User: The target is a nucleotidyltransferase domain-containing protein from Hyphomicrobiales.

Target sequence: MIVTVAERKSEEAARRSAAVAAVVAELRDHARRLGGRYILHGSAARGAMRYDSDVDLVLDFPSAAEGEAWRFAEKACHRHRLPCDILPLAMTEGRFRARLEAEGVVLS

Starting nanobody, numbered sequentially along the chain: QVQLVESGGGLVQAGGSLRLSCAASGSLASMHLVGWYRQAPGKQRDFLAVIRRSGSTLYADSVKGRFTISRDNAKNTAYLQMNSLKVEDTAVYYCAALRRGPEFKFYWGQGTQVTVSS

Predicted starting complex, target first:
């Protein structure tokens, strides 16, 4: 059976979309436990995952929980074979921060 | 403990290019994130770009396609290549870095002035 490059890309995009739903469920639960929130943005937040799309996350947690929140998100994405890109809220400012707050999908 | 020093700013005509450098006094490779920000007179500081230890990048929409962040571990330096500069890019540009741990540690440079003339 021969699978074209286009078919492989389409299959991976579908896999990543389904995997995002699983990761989102795990992140919501963990955010509640730690008393913070993950903010999903980019392709995953728009429901527009491509074969090469990462999961883009912003972390907004109490200082004591920041390291654990980051490690958990990395583990969850890794288990689902999703590359993840993590940025703490403190490193978002100005127009990027405003857009994140207006358009990001809060996971809490 | 870690100091970040920006350089490469100056006066440039609109449409021109500049390359900013951010030299770290400590190991830049140990930083989980390195980023560039800018602050125009009378404005709030604005996020521009970040590069992760993995090499992945994120850009603000206002600079996507014109600015490129990179890092050179051998030189312990991060860069911001700025092309197609506009007058509204006039600002003080700051380098920042984050080291991950139980709590996050942030480091900020002192800034370098970029002035874009029409």
């Amino acid at each position: 059976m021969i699978v074209t490059v286009a078919e492989r890309k389409s299959e991976e995009a579908a896999r990543r979309s389904a995997a995002v739903a699983a990761v989102v469920a795990e992140l919501r639960d963990h955010a509640r436990r730690l008393g913070g929130r993950y903010i999903l943005h980019g392709s995953a937040a728009r429901g527009a995952m491509r074969y090469d799309s990462d999961v883009d996350l912003v972390l907004d947690f109490p200082s004591a929980a920041e390291g654990e929140a980051w490690r958990f998100a990395e583990k969850a994405c890794h288990r689902h074979r999703l590359p993840c890109d993590i940025l703490p809220l403190a490193m978002t400012e100005g127009r990027f921060r405003a857009r994140l707050e207006a358009e990001g999908v809060v996971l809490s | 403990q870690v100091q970040l020093v920006e350089s490469g700013g100056g006066l440039v005509q609109a449409g021109g290019s500049l390359r900013l450098s951010c030299a770290a006094s400590g190991s830049l490779a140990s930083m989980h994130l390195v980023g560039w920000y800018r602050q125009a007179p009378g404005k709030q500081r604005d996020f521009l770009a970040v590069i992760r230890r993995s090499g992945s990048t994120l850009y603000a929409d206002s600079v996507k396609g014109r600015f490129t962040i990179s890092r050179d571990n051998a030189k312990n330096t991060a860069y911001l290549q700025m092309n197609s500069l506009k007058v509204e890019d006039t600002a003080v540009y700051y380098c920042a870095a984050l080291r991950r741990g139980p709590e996050f540690k942030f480091y900020w440079g002192q800034g370098t002035q970029v002035t874009v003339s029409s």

Reply: Every structure and every effect on binding described here is computed by a prediction model, not measured.

User: What does R52Y do in the nanobody's CDR2?

Reply: Predicted affinity increases, and this becomes the working design. R52 forms a salt bridge with the target's D85 and a hydrogen bond to the backbone of I86. Y52 gives up the salt bridge, keeps the hydrogen bond and rests against both residues. A broad ring may suit this target strand better than a flexible, charged chain, although contacts also shift in CDR1 and CDR3.

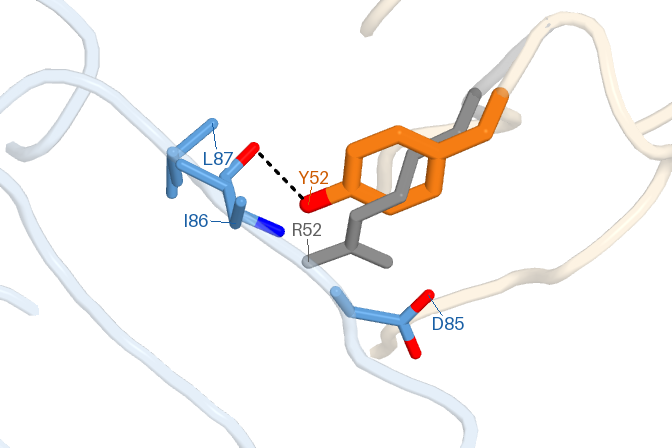
R52Y beside the target's D85, I86 and L87, with the old side chain gray, the new one orange and target residues blue. Throughout, dashed lines are the polar contacts of just the one model drawn; the text follows the consensus of the predictions, so the two can differ.

User: What about L98D+R100Y in CDR3?

Reply: The design is far less likely to bind, by the model, which cannot place it reliably. In the working design, L98 nestles against the target's W70, P88 and M91, while R100 touches W70 and pairs with E74. Burying an aspartate in that hydrophobic patch is probably costly, but the two mutations are not separated here.

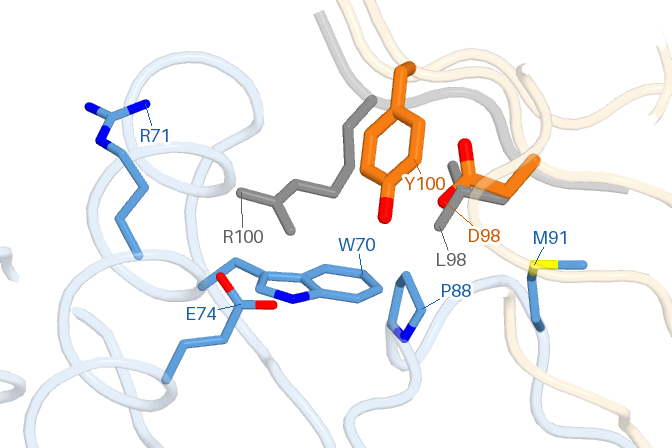
L98D+R100Y laid onto the earlier design's pose, with the target's W70, R71, E74, P88 and M91.

User: How does F104H, also in CDR3, fare?

Reply: It underperforms badly in silico. F104 lies against the target's L59, E66, G67, W70 and P88, whereas H104 reaches only E66. The binder's F106 also loses touch with target A90. Histidine preserves a ring, but is probably too polar for this largely nonpolar site.

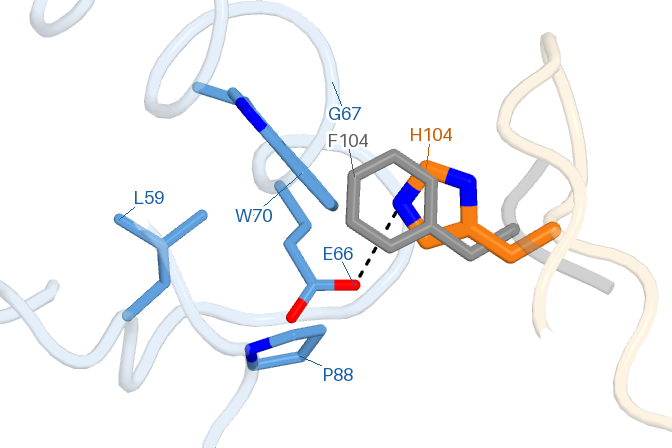
F104H among the target's L59, E66, G67, W70 and P88.

User: And F104T?

Reply: Predicted affinity decreases, so F104 stays. T104 forms a hydrogen bond with the target's E66 but gives up the phenylalanine's packing, and the binder's S56 loses its bond to target D85. A polar contact seems a poor substitute for covering the target's W70 and P88.

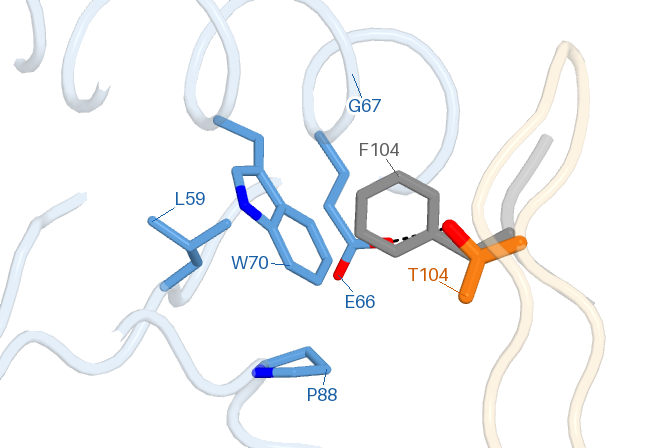
F104T with the target's L59, E66, G67, W70 and P88.

User: What happens with S56H+R100D?

Reply: This design falls far behind the working design in silico. In CDR2, H56 hydrogen-bonds to the target's D54, where S56 bonds to D85. D100 makes no lasting contact, surrendering the arginine's hold on target W70 and E74, and the binder's F47, L58 and L98 lose contacts too. An acid near E74 may be repelled, though either mutation could be responsible.

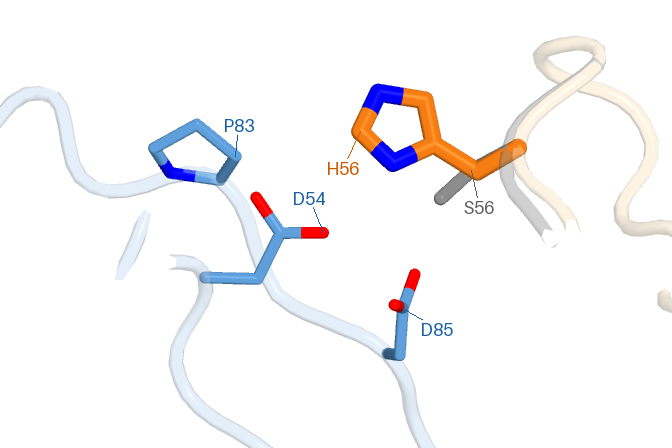
S56H near the target's D54, P83 and D85.

User: How about L58E in CDR2?

Reply: The model rates it less likely to bind. L58 sits against the target's H41 and F96. With E58, the nanobody adopts a different pose, in which the glutamate forms salt bridges with target R46 and R99 but also approaches the target's negatively charged E103. The new charge pairs apparently do not make up for the original hydrophobic fit.

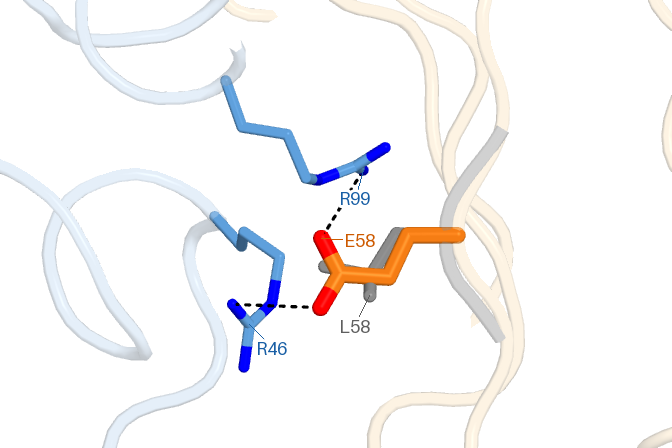
L58E with the target's R46 and R99, the old binder laid onto the new pose.

User: What comes of L33V+A97V?

Reply: Predicted affinity is essentially unchanged, and the working design stays as it is. In CDR1, V33 keeps the leucine's contact with target M91 and adds L87. At the start of CDR3, V97 only grazes M91, as the alanine does. Meanwhile, the binder's Y52 loses target I86 and F104 loses target G67, so gains and losses may cancel.

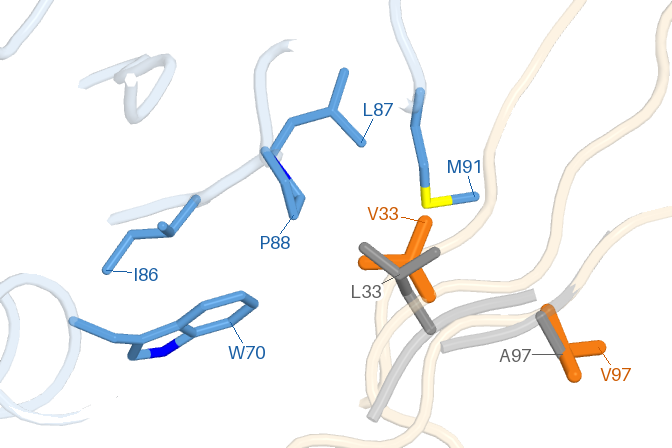
L33V+A97V with the target's W70, I86, L87, P88 and M91.

User: What is the result of F104L+F106Y in CDR3?

Reply: The pair outperforms in silico, and both mutations enter the working design. L104 no longer reaches the target's L59 or G67 but still covers E66, W70 and P88. Y106 retains the phenylalanine's packing against P88, A90 and M91 and adds a hydrogen bond to E66. The binder's E103 also settles against target S63 and A64.

Leucine keeps position 104 hydrophobic, unlike histidine or threonine, while tyrosine adds a polar contact without sacrificing its ring. That plausibly explains the gain, but neither mutation can be credited alone.

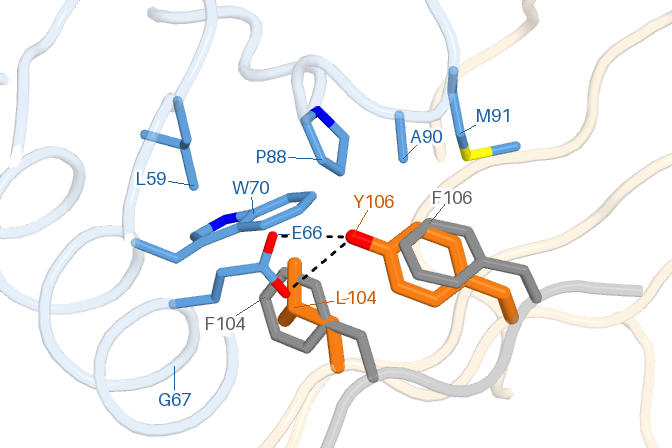
F104L+F106Y against the target's L59, E66, G67, W70, P88, A90 and M91.

User: What does S56N+L98F do?

Reply: It lowers predicted affinity. N56 hydrogen-bonds to the target's D54 and D85, as S56 now does, and also leans on D85. F98 meets the same W70, P88 and M91 as the leucine. The losses lie elsewhere: the binder's Y52 leaves target I86, and its E103 leaves target S63 and A64. The bulkier side chains may nudge the loops out of place.

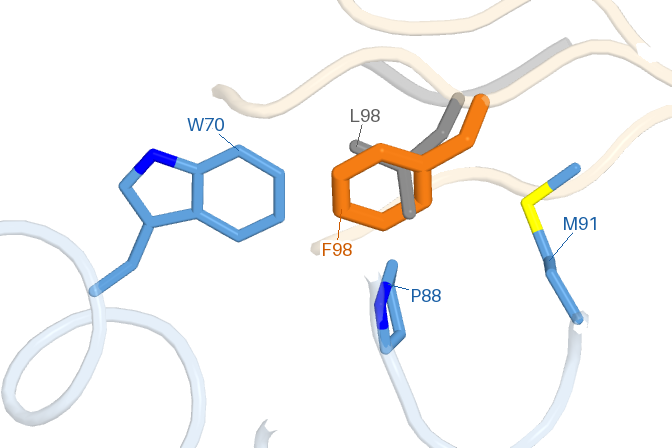
L98F against the target's W70, P88 and M91.

User: And S56R+L98F?

Reply: Predicted affinity drops sharply. R56 trades the serine's hydrogen bonds to target D54 and D85 for a salt bridge and packing with D85. F98 keeps the leucine's partners, and the binder's E103 again loses target S63 and A64. Since S56N+L98F suffers less, arginine appears to fit position 56 worse than asparagine, despite its complementary charge.

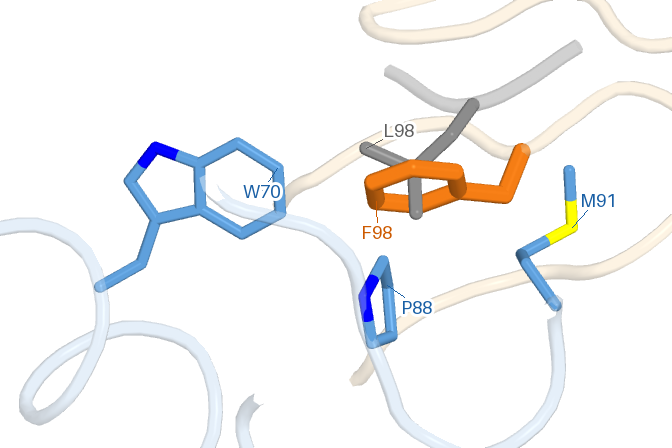
L98F and the neighboring target residues W70, P88 and M91.

User: What about V50R+Y106H?

Reply: Binding becomes much less likely, by the model, and no dependable pose emerges. In the working design, V50 in CDR2 touches the target's L87, and Y106 spans E66, P88, A90 and M91. A long, charged arginine may not fit beside L87, and histidine offers less nonpolar surface than tyrosine. Either could upset the interface.

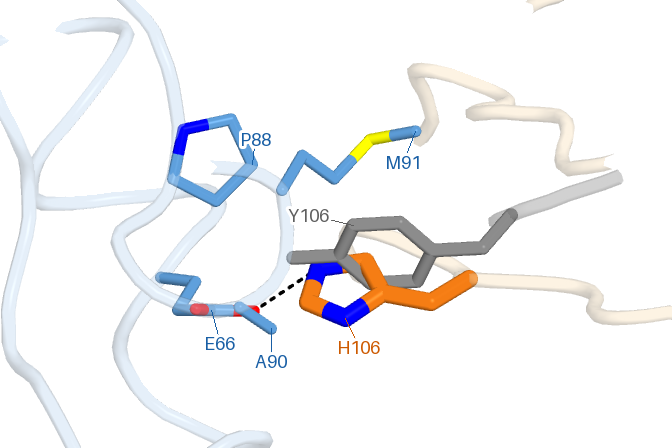
Y106H with the target's E66, P88, A90 and M91.

User: How does R100F compare with the working design?

Reply: It underperforms in silico. F100 still lies against the target's W70 but cannot form the arginine's salt bridge with E74. The binder's L98 also loses target M91, and its E103 loses target S63 and A64. The phenyl ring seems to bring nothing that offsets these losses.

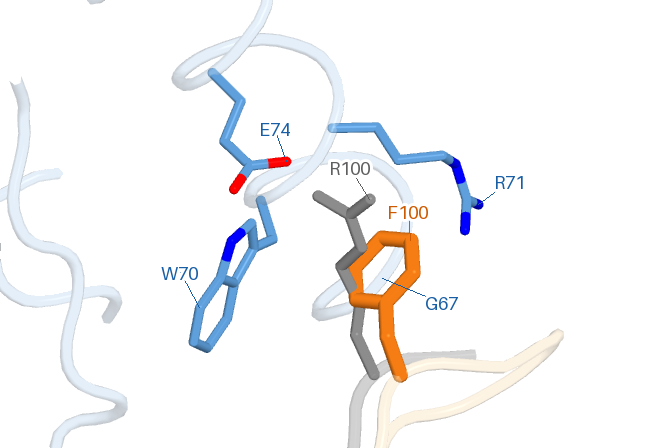
R100F near the target's G67, W70, R71 and E74.

User: What happens with L98F+Y106H?

Reply: There is a large decrease in predicted affinity. F98 retains the target's W70, P88 and M91, but H106 holds no stable contact, losing both the tyrosine's packing and its bond to E66. The binder's L33 gains target W70, while S56 loses target D85. The vacated site at 106 is a likely cause, although every design with L98F also falls short.

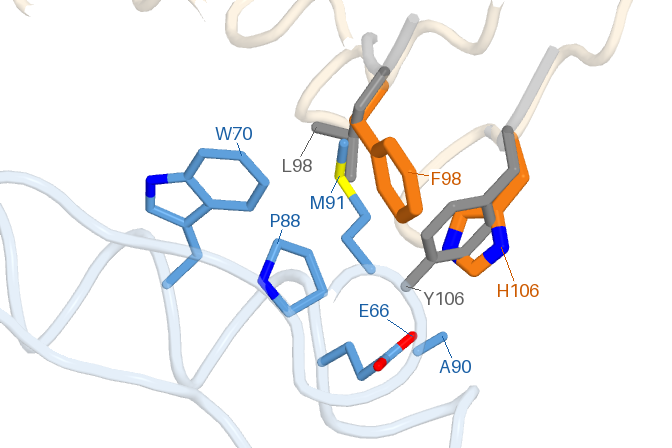
L98F+Y106H with the target's E66, W70, P88, A90 and M91.

User: What about L33Q+Y52R?

Reply: The model finds this design far less likely to bind. Q33 leaves the target's M91, instead touching W70 and hydrogen-bonding to the backbone of I86. R52 restores the salt bridge with target D85 but lacks the tyrosine's packing on I86. The reversal at 52 probably contributes, given the earlier R52Y result, and a polar residue at 33 may add to the cost.

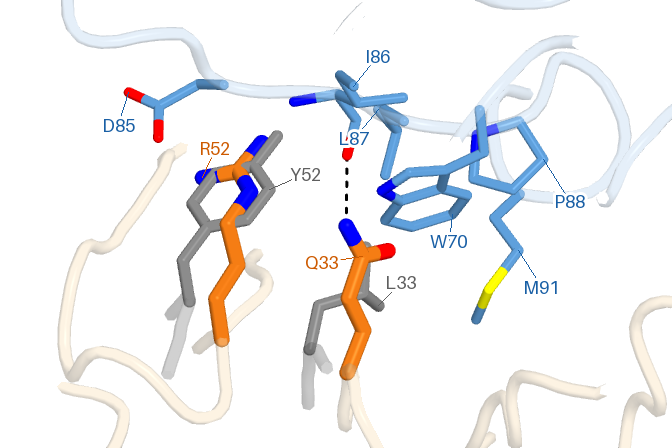
L33Q+Y52R with the target's W70, D85, I86, L87, P88 and M91.

User: What does A97I do?

Reply: Predicted affinity decreases. Like the alanine, I97 only brushes the target's M91, and the binder's E103 loses target S63. The extra bulk buys no new contact, but the contacts do little to explain the decline.

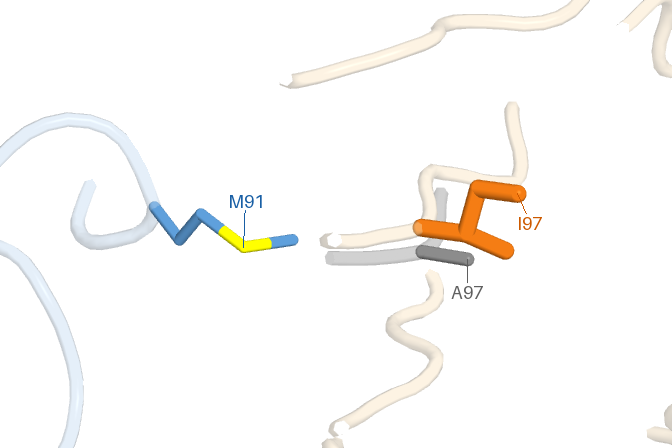
A97I near the target's M91.

User: How does V50E+Y106I fare?

Reply: It underperforms by a wide margin in silico, with no trustworthy placement on the target. E50 puts a charge where valine meets target L87, while I106 removes the ring that covers P88, A90 and M91 and the hydroxyl that can bond to E66. Both charged replacements at 50 fare badly, but each comes with a mutation at 106, so the cause remains uncertain.

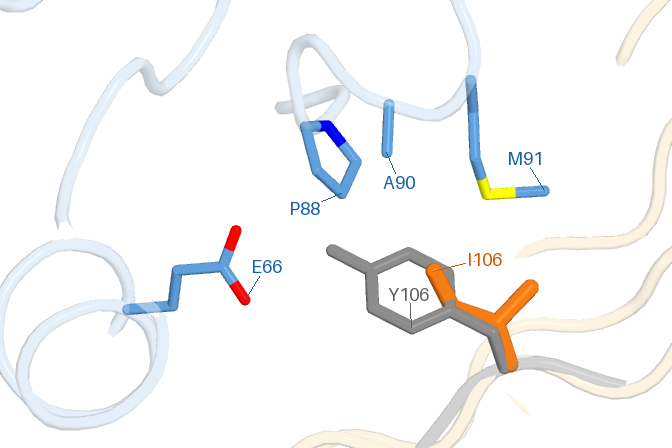
Y106I laid onto the earlier design's pose, with the target's E66, P88, A90 and M91.

User: And H32N+R100Y?

Reply: This design is more likely to bind, by the model, and becomes the working design. In CDR1, N32 touches the target's W70, as the histidine does. Y100 gives up the salt bridge to E74 but lies against both W70 and G67 on the target's helix. Elsewhere, the binder's Y52, S56 and E103 lose target I86, D85 and S63, respectively.

Broader coverage of the helix may help, but R100F alone underperforms, so a ring is not enough. The gain could come from the tyrosine, from N32 or from their combination.

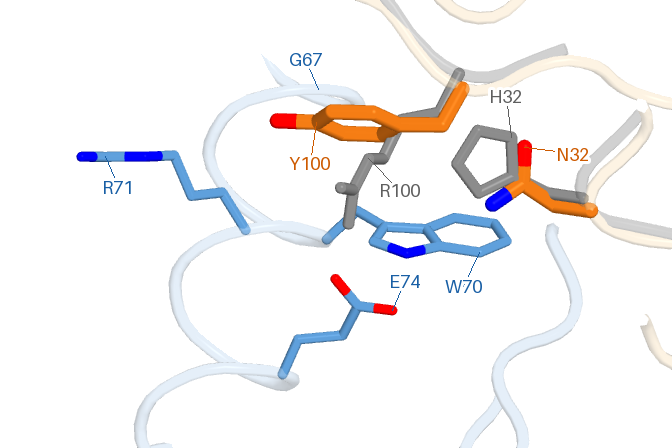
H32N+R100Y with the target's G67, W70, R71 and E74.

User: Which design is best overall, and what does this target want from a binder?

Reply: The best carries H32N+R52Y+R100Y+F104L+F106Y. It far outperforms the starting nanobody in silico, and its interface is predicted with confidence.

Final sequence: QVQLVESGGGLVQAGGSLRLSCAASGSLASMNLVGWYRQAPGKQRDFLAVIYRSGSTLYADSVKGRFTISRDNAKNTAYLQMNSLKVEDTAVYYCAALRYGPELKYYWGQGTQVTVSS

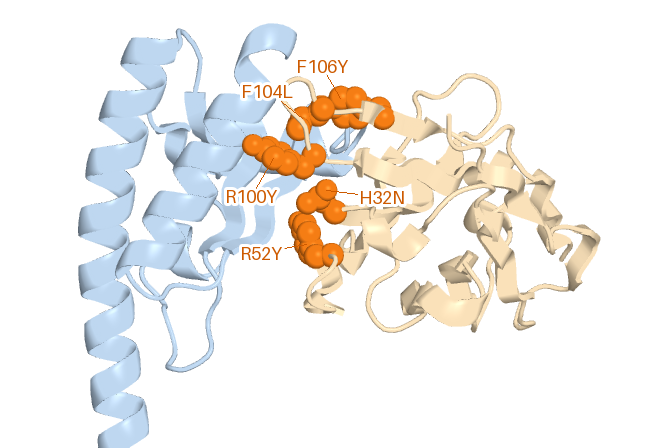
The whole final complex, with the target pale blue, the binder pale orange and side chains that differ from the start as orange spheres.

The predictions favor hydrophobic coverage of the target's W70, P88 and M91. On the binder, that means leucine at 98, a sizeable nonpolar residue at 104 and tyrosine at 106, which also bonds to target E66. Y100, together with N32, covers more of the helix around target W70.

Along the target's strand, they favor binder Y52 against D85, a small polar residue at 56 near D54, and aliphatic residues at 33 and 50. Binder L58 suits the target's H41 and F96. The framework contributes too, though it is never varied: Y37 and F47 grip the target's M91 to E93 loop, while R45, D46 and D61 pair with target E93, R95 and R99.

The predictions disfavor polar residues at binder position 104, glutamate at 58 and isoleucine at 97. On the less certain evidence of paired mutations, they also disfavor charges at 50 or 98, aspartate at 100, glutamine at 33, larger residues at 56 or 98, and histidine or isoleucine at 106. A new salt bridge does not by itself raise predicted affinity here, particularly when it costs hydrophobic packing.